Client: Which surface of the target does this antibody Fv cover?

Consultant: It covers a patch of loops and strands on a phage tail assembly protein from Bacillota, where hydrophobic side chains lie among polar and charged ones. All structures and effects on binding are computed estimates, untested by experiment.

Client: Here is the target: MPDADTTEVKHEVQIINPNNILHLSKPLRNGNEELIFDWDKITGYNLIACERAAKKKDPSIMVPSLSQSYQAMVAGLAANVRYDDICGMGARDFSAACLMAQNFLLGNAET

And the starting Fv: VH: QVQLVQSGAEVKKPGASVKVSCKASGYTFTDLVIHWVRQAPGQGLEWIGKILTENGFTHFNQKFEDRATLTVDRSTSTVYMELSSLRSEDTAVYYCAKSYNSGFDYWGQGTTVTVSS VL: DIQMTQSPSSLSASVGDRVTITCRTSGNTIGRIAWYQQKPGKAPKLLIYNANSLADAVPSRFSGSGSGTDYTLTISSLQPEDFATYYCQHKLNNGVTFGGGTKVEIK

Predicted starting complex, target first:
């Protein structure tokens, strides 16, 4: 049985792991200074819906997992933040959020 | 490097208001989130609220929500904290602090506010 | 809001001692914890952020650890300048809470 001691070693690494939290260099308009990504709530249905939405905005998308529009939609869903608010972030914060979504998506693609 | 310089000490009577300034330098002012924290004599730290310098959004500790006001003057890179209906228990040192990750990396020098009859 | 219980409230220690201060939280803080040192008449000084990251110019004898609801500040070998009051703090988006403080005194 993995217990709290084994989990605590993993907890320190996993909880402090930046894959779930992005500290924003410029806060969202609602005062939020971090994005908190719940990647575990993302389903295949969510990804398919994001793909449709991204291709509706840009029909030239060939590989959604490499599109920043798609990545931003997935990031917004995981963080419970509107797509437009993700896109309205400063460029560095936007790029960081997209990269975190890409890392999530590429792990799924490899699996 | 960020520097936060606060206004000088204040002595007030109960029922009055106090307005403390916090001037920021050494950073892009519009990117700052400035928090206010107080410390009564011999006591711990107590969070008051925060302000986003770009758009003036504020959020407060519920304890202070109906008495505290935070404002920003972007032309002078200054944040203001006003506390109204002062009581003797509001006697404290008031700090402004810059948000950084899970904490506050730069603090003002503190402003002593004394409320006495 | 997250409640923070810091312990002990005070302790006496000698130079060279290993000092451990704990902070328990009422809910999972996902590592959004900071630790401060405060000397009389001075503003708090950031020691640790994000539970275990050492702030700039802070000596390596300071370390942070913990996860979930239990967090620890450790001073591996107490120095004369380390006699001060220490605070833990949680901050995530619009939530900020401080622990009650731990006064570290010379024995």
């Amino acid at each position: 049985m993995p217990d709290a001691d084994t989990t605590e070693v993993k907890h320190e690494v996993q909880i402090i792991n930046p894959n779930n939290i992005l500290h924003l260099s410029k806060p969202l308009r609602n005062g939020n200074e971090e994005l908190i990504f719940d990647w575990d709530k993302i389903t295949g249905y969510n990804l398919i819906a994001c793909e449709r939405a991204a291709k509706k905005k840009d029909p030239s998308i060939m590989v959604p997992s490499l599109s920043q529009s798609y990545q931003a939609m997935v990031a917004g869903l995981a963080a419970n933040v509107r797509y437009d608010d993700i896109c309205g972030m400063g460029a560095r914060d936007f790029s960081a959020a997209c990269l975190m979504a890409q890392n999530f998506l590429l792990g799924n693609a490899e699996t | 490097q960020v520097q936060l310089v606060q206004s000088g000490a204040e002595v007030k009577k109960p029922g009055a208001s106090v307005k403390v300034s916090c001037k920021a330098s050494g950073y892009t002012f519009t990117d700052l989130v400035i928090h206010w924290v107080r410390q009564a004599p011999g006591q711990g730290l107590e969070w008051i609220g925060k302000i986003l310098t770009e758009n003036g959004f504020t959020h407060f500790n519920q304890k202070f929500e109906d008495r505290a006001t935070l404002t920003v003057d972007r032309s002078t890179s200054t944040v203001y904290m006003e506390l109204s209906s002062l009581r003797s228990e509001d006697t404290a040192v008031y700090y402004c602090a810059k948000s950084y990750n899970s904490g506050f990396d730069y603090w003002g020098q503190g402003t002593t506010v004394t409320v006495s009859s | 809001d997250i409640q923070m219980t810091q312990s002990p409230s005070s302790l006496s220690a000698s130079v060279g001692d290993r000092v451990t201060i704990t902070c328990r939280t009422s809910g999972n803080t996902i590592g959004r914890i900071a630790w401060y040192q405060q000397k009389p008449g001075k503003a708090p000084k950031l020691l640790i952020y994000n539970a275990n990251s050492l702030a700039d110019a802070v000596p390596s004898r300071f370390s942070g650890s913990g996860s979930g609801t239990d967090y620890t500040l450790t001073i591996s070998s107490l120095q004369p300048e380390d006699f001060a009051t220490y605070y833990c703090q949680h901050k995530l988006n619009n939530g900020v809470t401080f622990g009650g403080g731990t006064k570290v005194e010379i024995k």

Numbering is sequential along each chain. What happens with heavy-chain Lys50Phe and Glu54Asp?

Consultant: The mutant ranks lower than the start. In CDR-H2, Lys50 originally forms a salt bridge with target Glu33 and a hydrogen bond to the Gly31 backbone, while Glu54 pairs with target Lys26. Phenylalanine lacks the charge and aspartate has less reach, but without a reliable pose the cause stays uncertain.

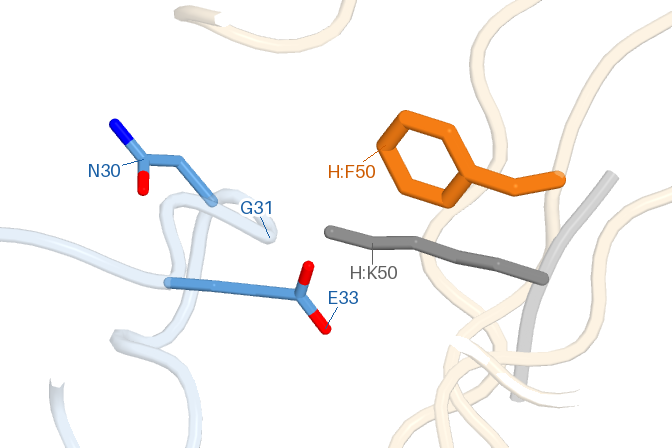
Heavy-chain Lys50Phe near target Gly31 and Glu33, with the old side chain gray, the new one orange and target residues blue. Here and below, any dashes link polar atoms that lie close in one sampled model; a bond that most other predictions lack is treated as absent in the text.

Client: And heavy-chain Val33Glu?

Consultant: It is predicted to be very damaging. This CDR-H1 valine rests against target Pro27 and Glu33. The mutant cannot be placed confidently, but repulsion between neighbouring acids is plausible.

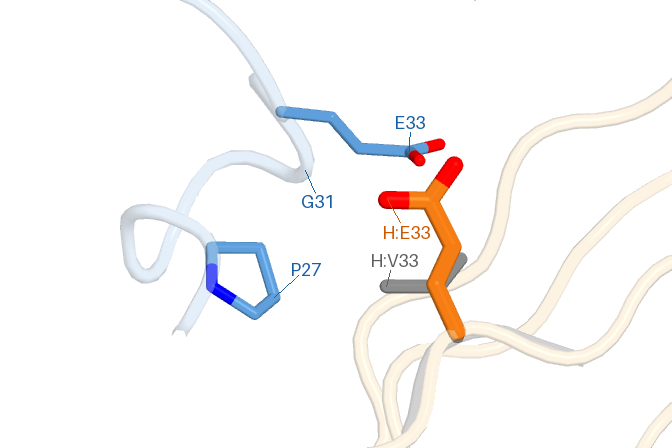
Heavy-chain Val33Glu, overlaid on the earlier pose beside target Pro27 and Glu33.

Client: What about heavy-chain Tyr100Phe with light-chain Asn52Lys?

Consultant: They are predicted to be tolerated, without a gain, so the start stays. Either CDR-H3 ring only grazes target His23, and the CDR-L2 lysine gives up a marginal contact with target Ile16.

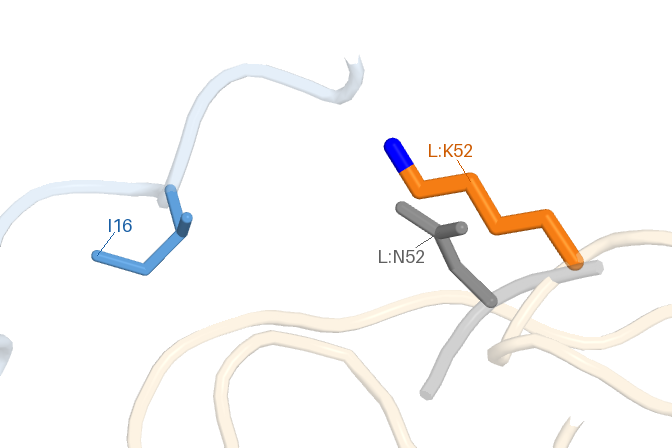
Light-chain Asn52Lys with target Ile16.

Client: Light-chain Asn50Tyr?

Consultant: The ranking hardly moves, and the mutation is not kept. Where asparagine brushes target Ile16, tyrosine lies against His23 and hydrogen-bonds to Glu34. However, the pose shifts and light-chain Leu92 and Asn93 lose contacts, which may cancel the benefit.

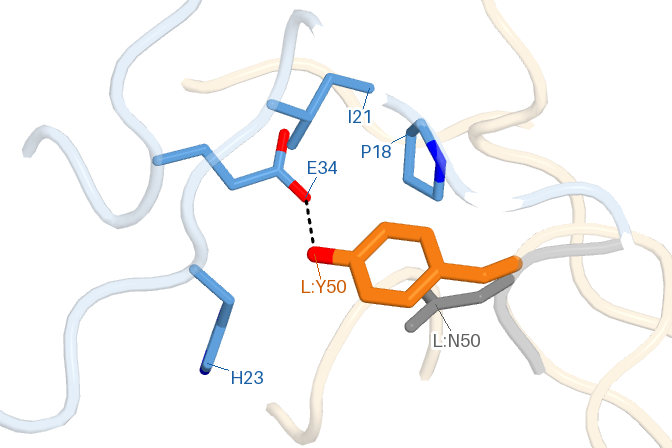
Light-chain Asn50Tyr near target His23 and Glu34, with the old binder overlaid on the new pose.

Client: How does heavy-chain Ser99His fare?

Consultant: It ranks lower. The CDR-H3 serine hydrogen-bonds to target Glu33. Histidine may be too bulky to take its place, though there is no dependable pose to check.

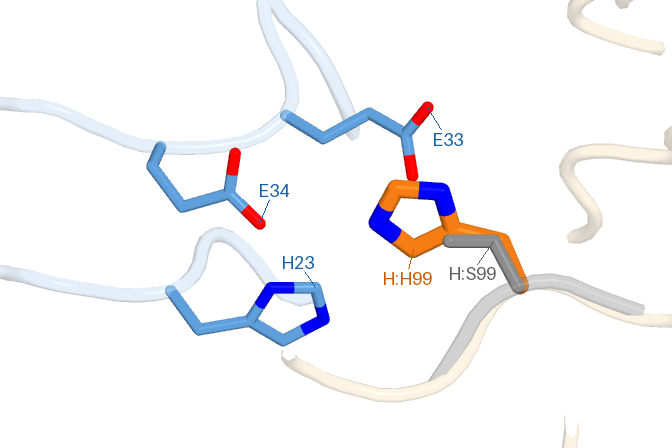
Heavy-chain Ser99His, overlaid on the earlier pose near target His23, Glu33 and Glu34.

Client: And heavy-chain Asn55Trp with light-chain Asn93Tyr?

Consultant: This mutant ranks far lower. Both asparagines hydrogen-bond to the target backbone, the heavy-chain one at Arg29 and the light-chain one at Glu33 and Glu34. Large rings probably cannot reproduce that geometry, but their placement is unresolved.

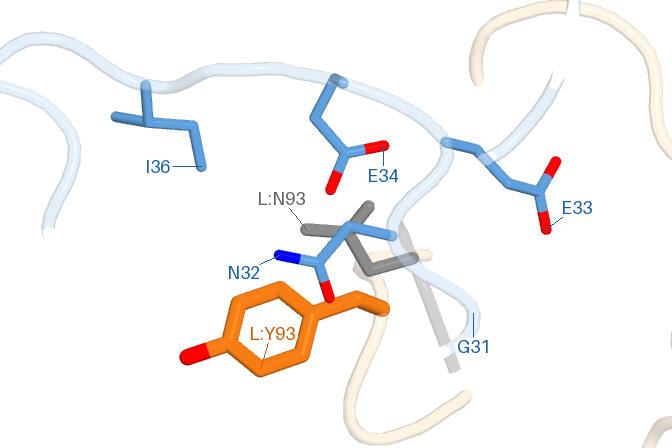
Light-chain Asn93Tyr with target Asn32, Glu33 and Glu34.

Client: Heavy-chain Val33Ile and Leu52Gln?

Consultant: Together they are predicted to be severely damaging. Both original side chains touch target Pro27. Extra bulk or polarity could spoil that fit, but the mutant's pose is uncertain and neither mutation is isolated.

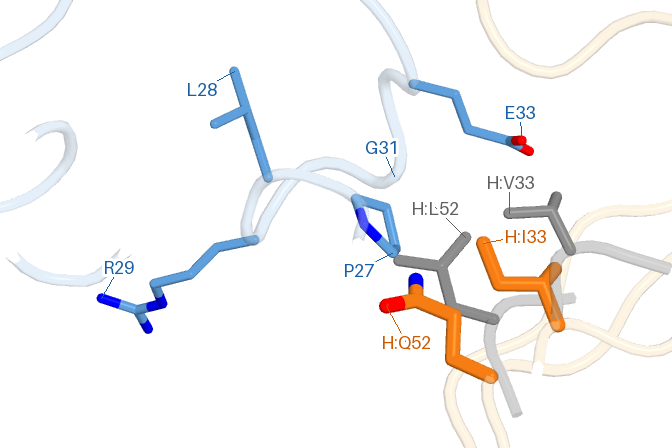
Heavy-chain Val33Ile and Leu52Gln with target Pro27, Gly31 and Glu33.

Client: What of heavy-chain Leu52Ile with light-chain Leu92Asn and Asn93Leu?

Consultant: The mutant ranks much lower, with no trustworthy pose. In CDR-L3, a polar residue replaces the leucine against target Glu34 and Ile36, and a nonpolar one replaces the backbone-bonding asparagine. Either mismatch could matter, as could the altered heavy-chain branching beside target Pro27.

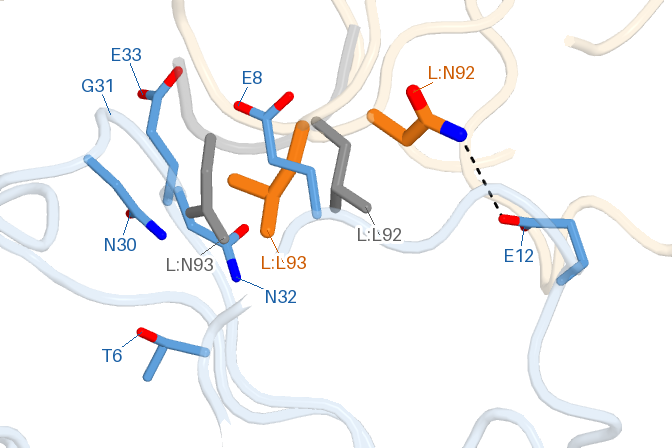
Light-chain Leu92Asn and Asn93Leu with target Asn30, Gly31, Asn32 and Glu33.

Client: How about heavy-chain Leu32Tyr with light-chain Thr29Val and Ile30Tyr?

Consultant: The modelled interface improves, making this the best design so far. Light-chain Ile30 touches target Ile21, whereas tyrosine spreads across Asn20, Ile21 and Ile36. The other mutated positions make no consistent contact, so broader packing is a plausible, unproven explanation. The pose also shifts, and heavy-chain His35 and Lys50 lose their bonds to target Glu33.

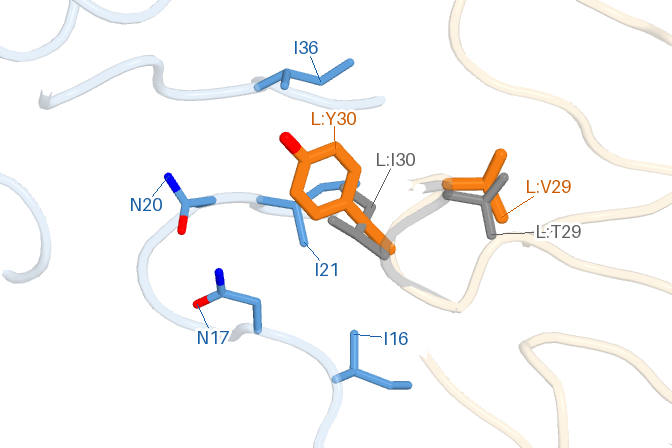
Light-chain Thr29Val and Ile30Tyr with target Asn20, Ile21 and Ile36, the old binder overlaid on the new pose.

Client: On that background, what does heavy-chain Asn101Phe do?

Consultant: It ranks higher and is carried forward. By now this CDR-H3 asparagine only skims target His23, while phenylalanine settles against His23 and Gln14 in an adjusted pose. A broad ring probably fills that space better.

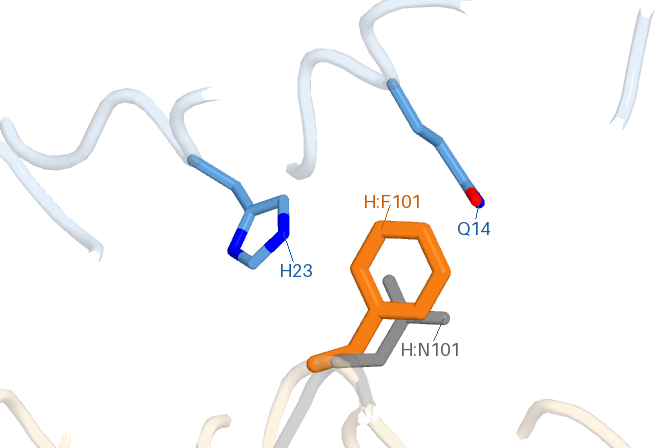
Heavy-chain Asn101Phe near target Gln14 and His23, with the old binder overlaid on the new pose.

Client: And heavy-chain His35Tyr and Ser99Lys with light-chain Arg32Ile?

Consultant: The modelled interface deteriorates sharply. Tyrosine gains a hydrogen bond to target Glu33, but lysine loses the one serine makes. Isoleucine keeps arginine's contact with target Ile21 but misses Ile16. New salt bridges also appear as the pose shifts, so the contacts do not readily explain so large a drop.

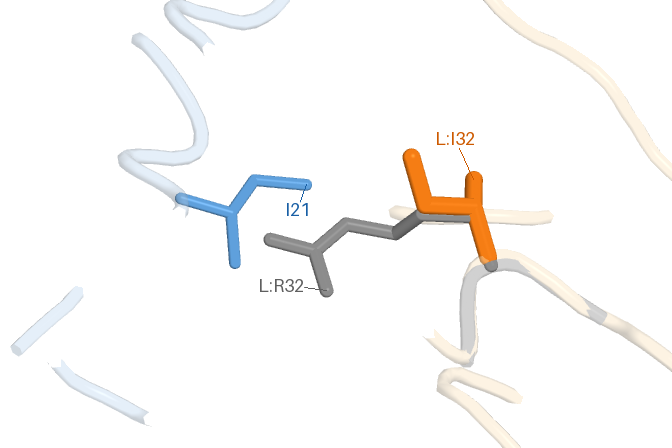
Light-chain Arg32Ile beside target Ile21, with the old binder overlaid on the new pose.

Client: Heavy-chain Val33Asp?

Consultant: It ranks far below the best design so far, and no reliable pose emerges. As with glutamate, an acid seems ill suited to valine's place against target Pro27 and Glu33.

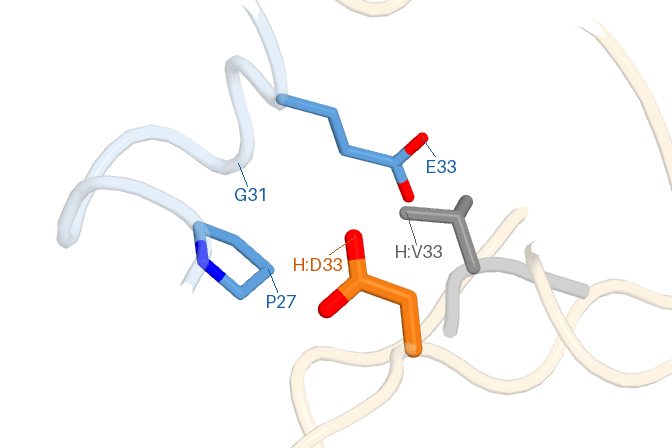
Heavy-chain Val33Asp with target Pro27, Gly31 and Glu33.

Client: What about light-chain Arg32Gln and Asn93Thr?

Consultant: The pair is predicted to be damaging. Glutamine loses target Ile16 but gains a hydrogen bond to His23. Threonine preserves packing against target Asn32 and Glu34, yet lacks asparagine's side-chain bonds to the Glu33 and Glu34 backbone, which may be the costlier loss.

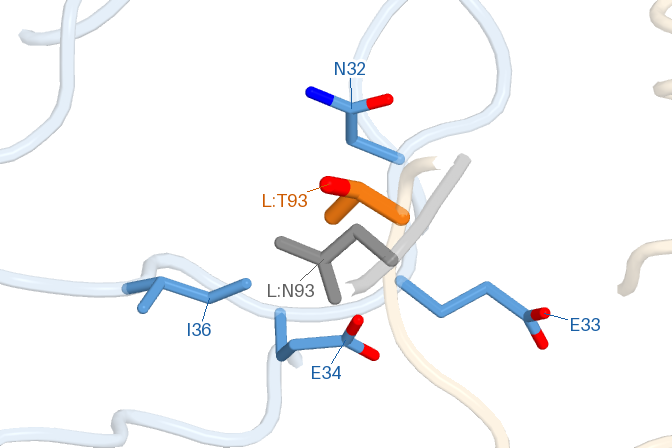
Light-chain Asn93Thr with target Asn32, Glu33 and Glu34.

Client: Heavy-chain Tyr32Lys with light-chain Arg32Val and Leu92Met?

Consultant: That mutant ranks lower. Lysine adds only a glancing contact with target Ser25, and valine loses Ile16. Leucine spans target Ile21, Glu34 and Ile36, whereas methionine retains just Ile36. Light-chain Asn93 also loses contacts with target Glu34, suggesting a looser CDR-L3 fit.

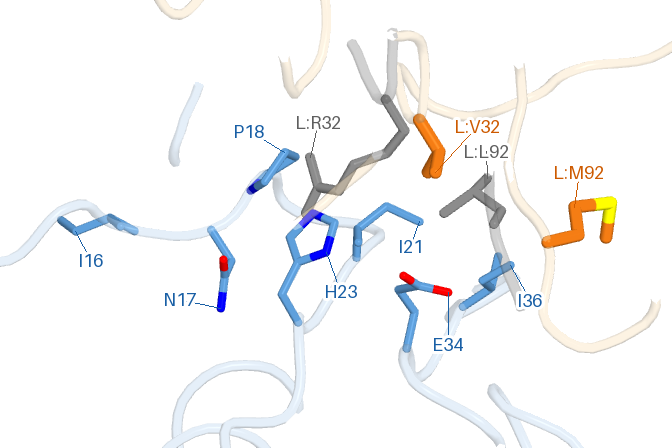
Light-chain Arg32Val and Leu92Met with target Ile16, Ile21, Glu34 and Ile36.

Client: And heavy-chain Asp31Gly with light-chain Gly95Leu?

Consultant: These are predicted to be advantageous, and both are kept. Glycine gives up a salt bridge to target Lys26, and light-chain position 95 has no steady contact before or after, so direct contacts do not explain the gain. The shifted pose might: heavy-chain Lys50 now hydrogen-bonds to target Asn32, and light-chain Arg32 to target Asn17.

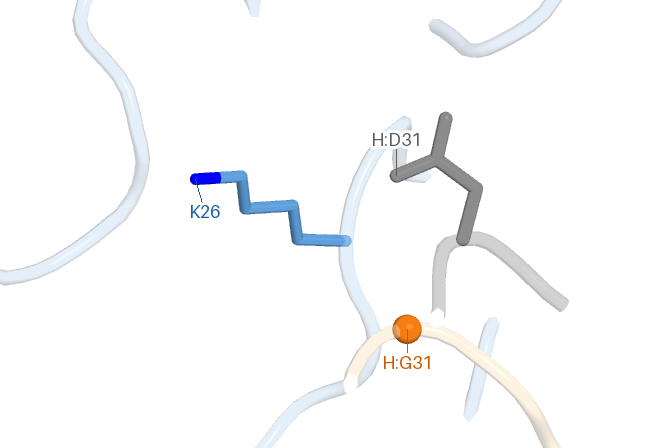
Heavy-chain Asp31Gly with target Lys26.

Client: What happens with heavy-chain Val33His plus light-chain Arg32Leu and Leu92Met?

Consultant: The modelled interface deteriorates greatly. Histidine bonds to target Glu33 but leaves Pro27. Leucine trades arginine's hydrogen bonds to target Ile16 and Asn17 for packing, and methionine again touches only Ile36. Heavy-chain Lys50 also loses its bonds to target Gly31 and Asn32. The blame cannot be assigned to one mutation.

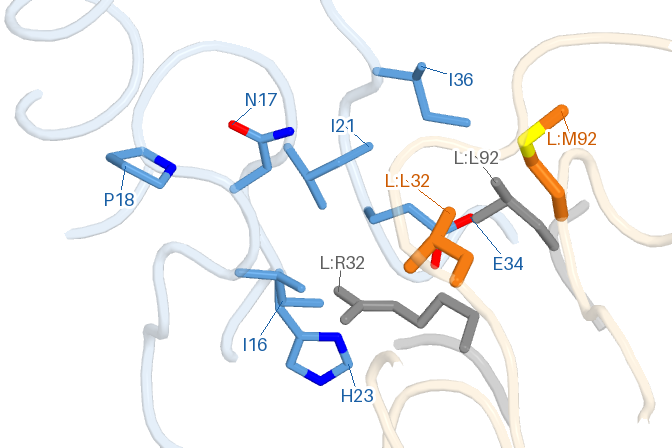
Light-chain Arg32Leu and Leu92Met with target Ile16, Asn17, Ile21 and Ile36.

Client: Which design is best overall?

Consultant: The one carrying heavy-chain Asp31Gly, Leu32Tyr and Asn101Phe with light-chain Thr29Val, Ile30Tyr and Gly95Leu. It ranks far higher than the start, with moderate confidence in its predicted interface.

Its sequence is: VH: QVQLVQSGAEVKKPGASVKVSCKASGYTFTGYVIHWVRQAPGQGLEWIGKILTENGFTHFNQKFEDRATLTVDRSTSTVYMELSSLRSEDTAVYYCAKSYFSGFDYWGQGTTVTVSS VL: DIQMTQSPSSLSASVGDRVTITCRTSGNVYGRIAWYQQKPGKAPKLLIYNANSLADAVPSRFSGSGSGTDYTLTISSLQPEDFATYYCQHKLNNLVTFGGGTKVEIK

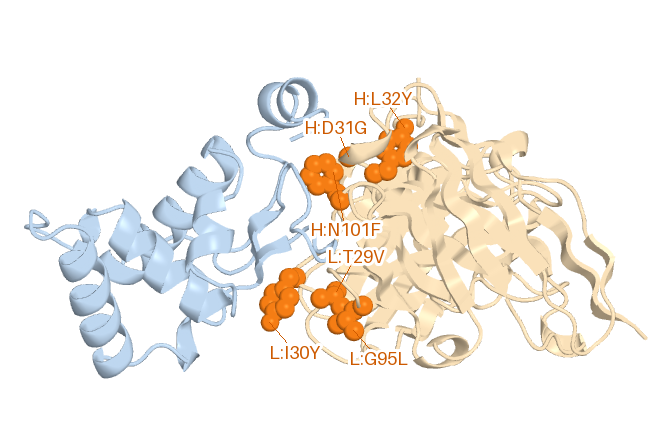
The final complex, with the target pale blue, the binder pale orange and side chains that differ from the start as orange spheres.

Client: So what does this target want from a binder?

Consultant: The predictions favor an aromatic ring at heavy-chain 101 against target His23, and probably another at light-chain 30 against target Ile21. They favor keeping heavy-chain Val33 and Leu52 on target Pro27, and light-chain Leu92 across target Ile21, Glu34 and Ile36.

The polar contacts come from heavy-chain Ser99 and light-chain Lys91 at target Glu33, and from heavy-chain Lys50 and Asn55 and light-chain Arg32 and Asn93 along the target backbone. Much of this evidence comes from combined mutations, and light-chain Lys91 is never varied.

The clearest things to avoid are acids at heavy-chain 33 and bulky replacements for heavy-chain Ser99. Every mutant replacing light-chain Arg32, Leu92 or Asn93 also ranks lower, so the predictions favor leaving those side chains in place.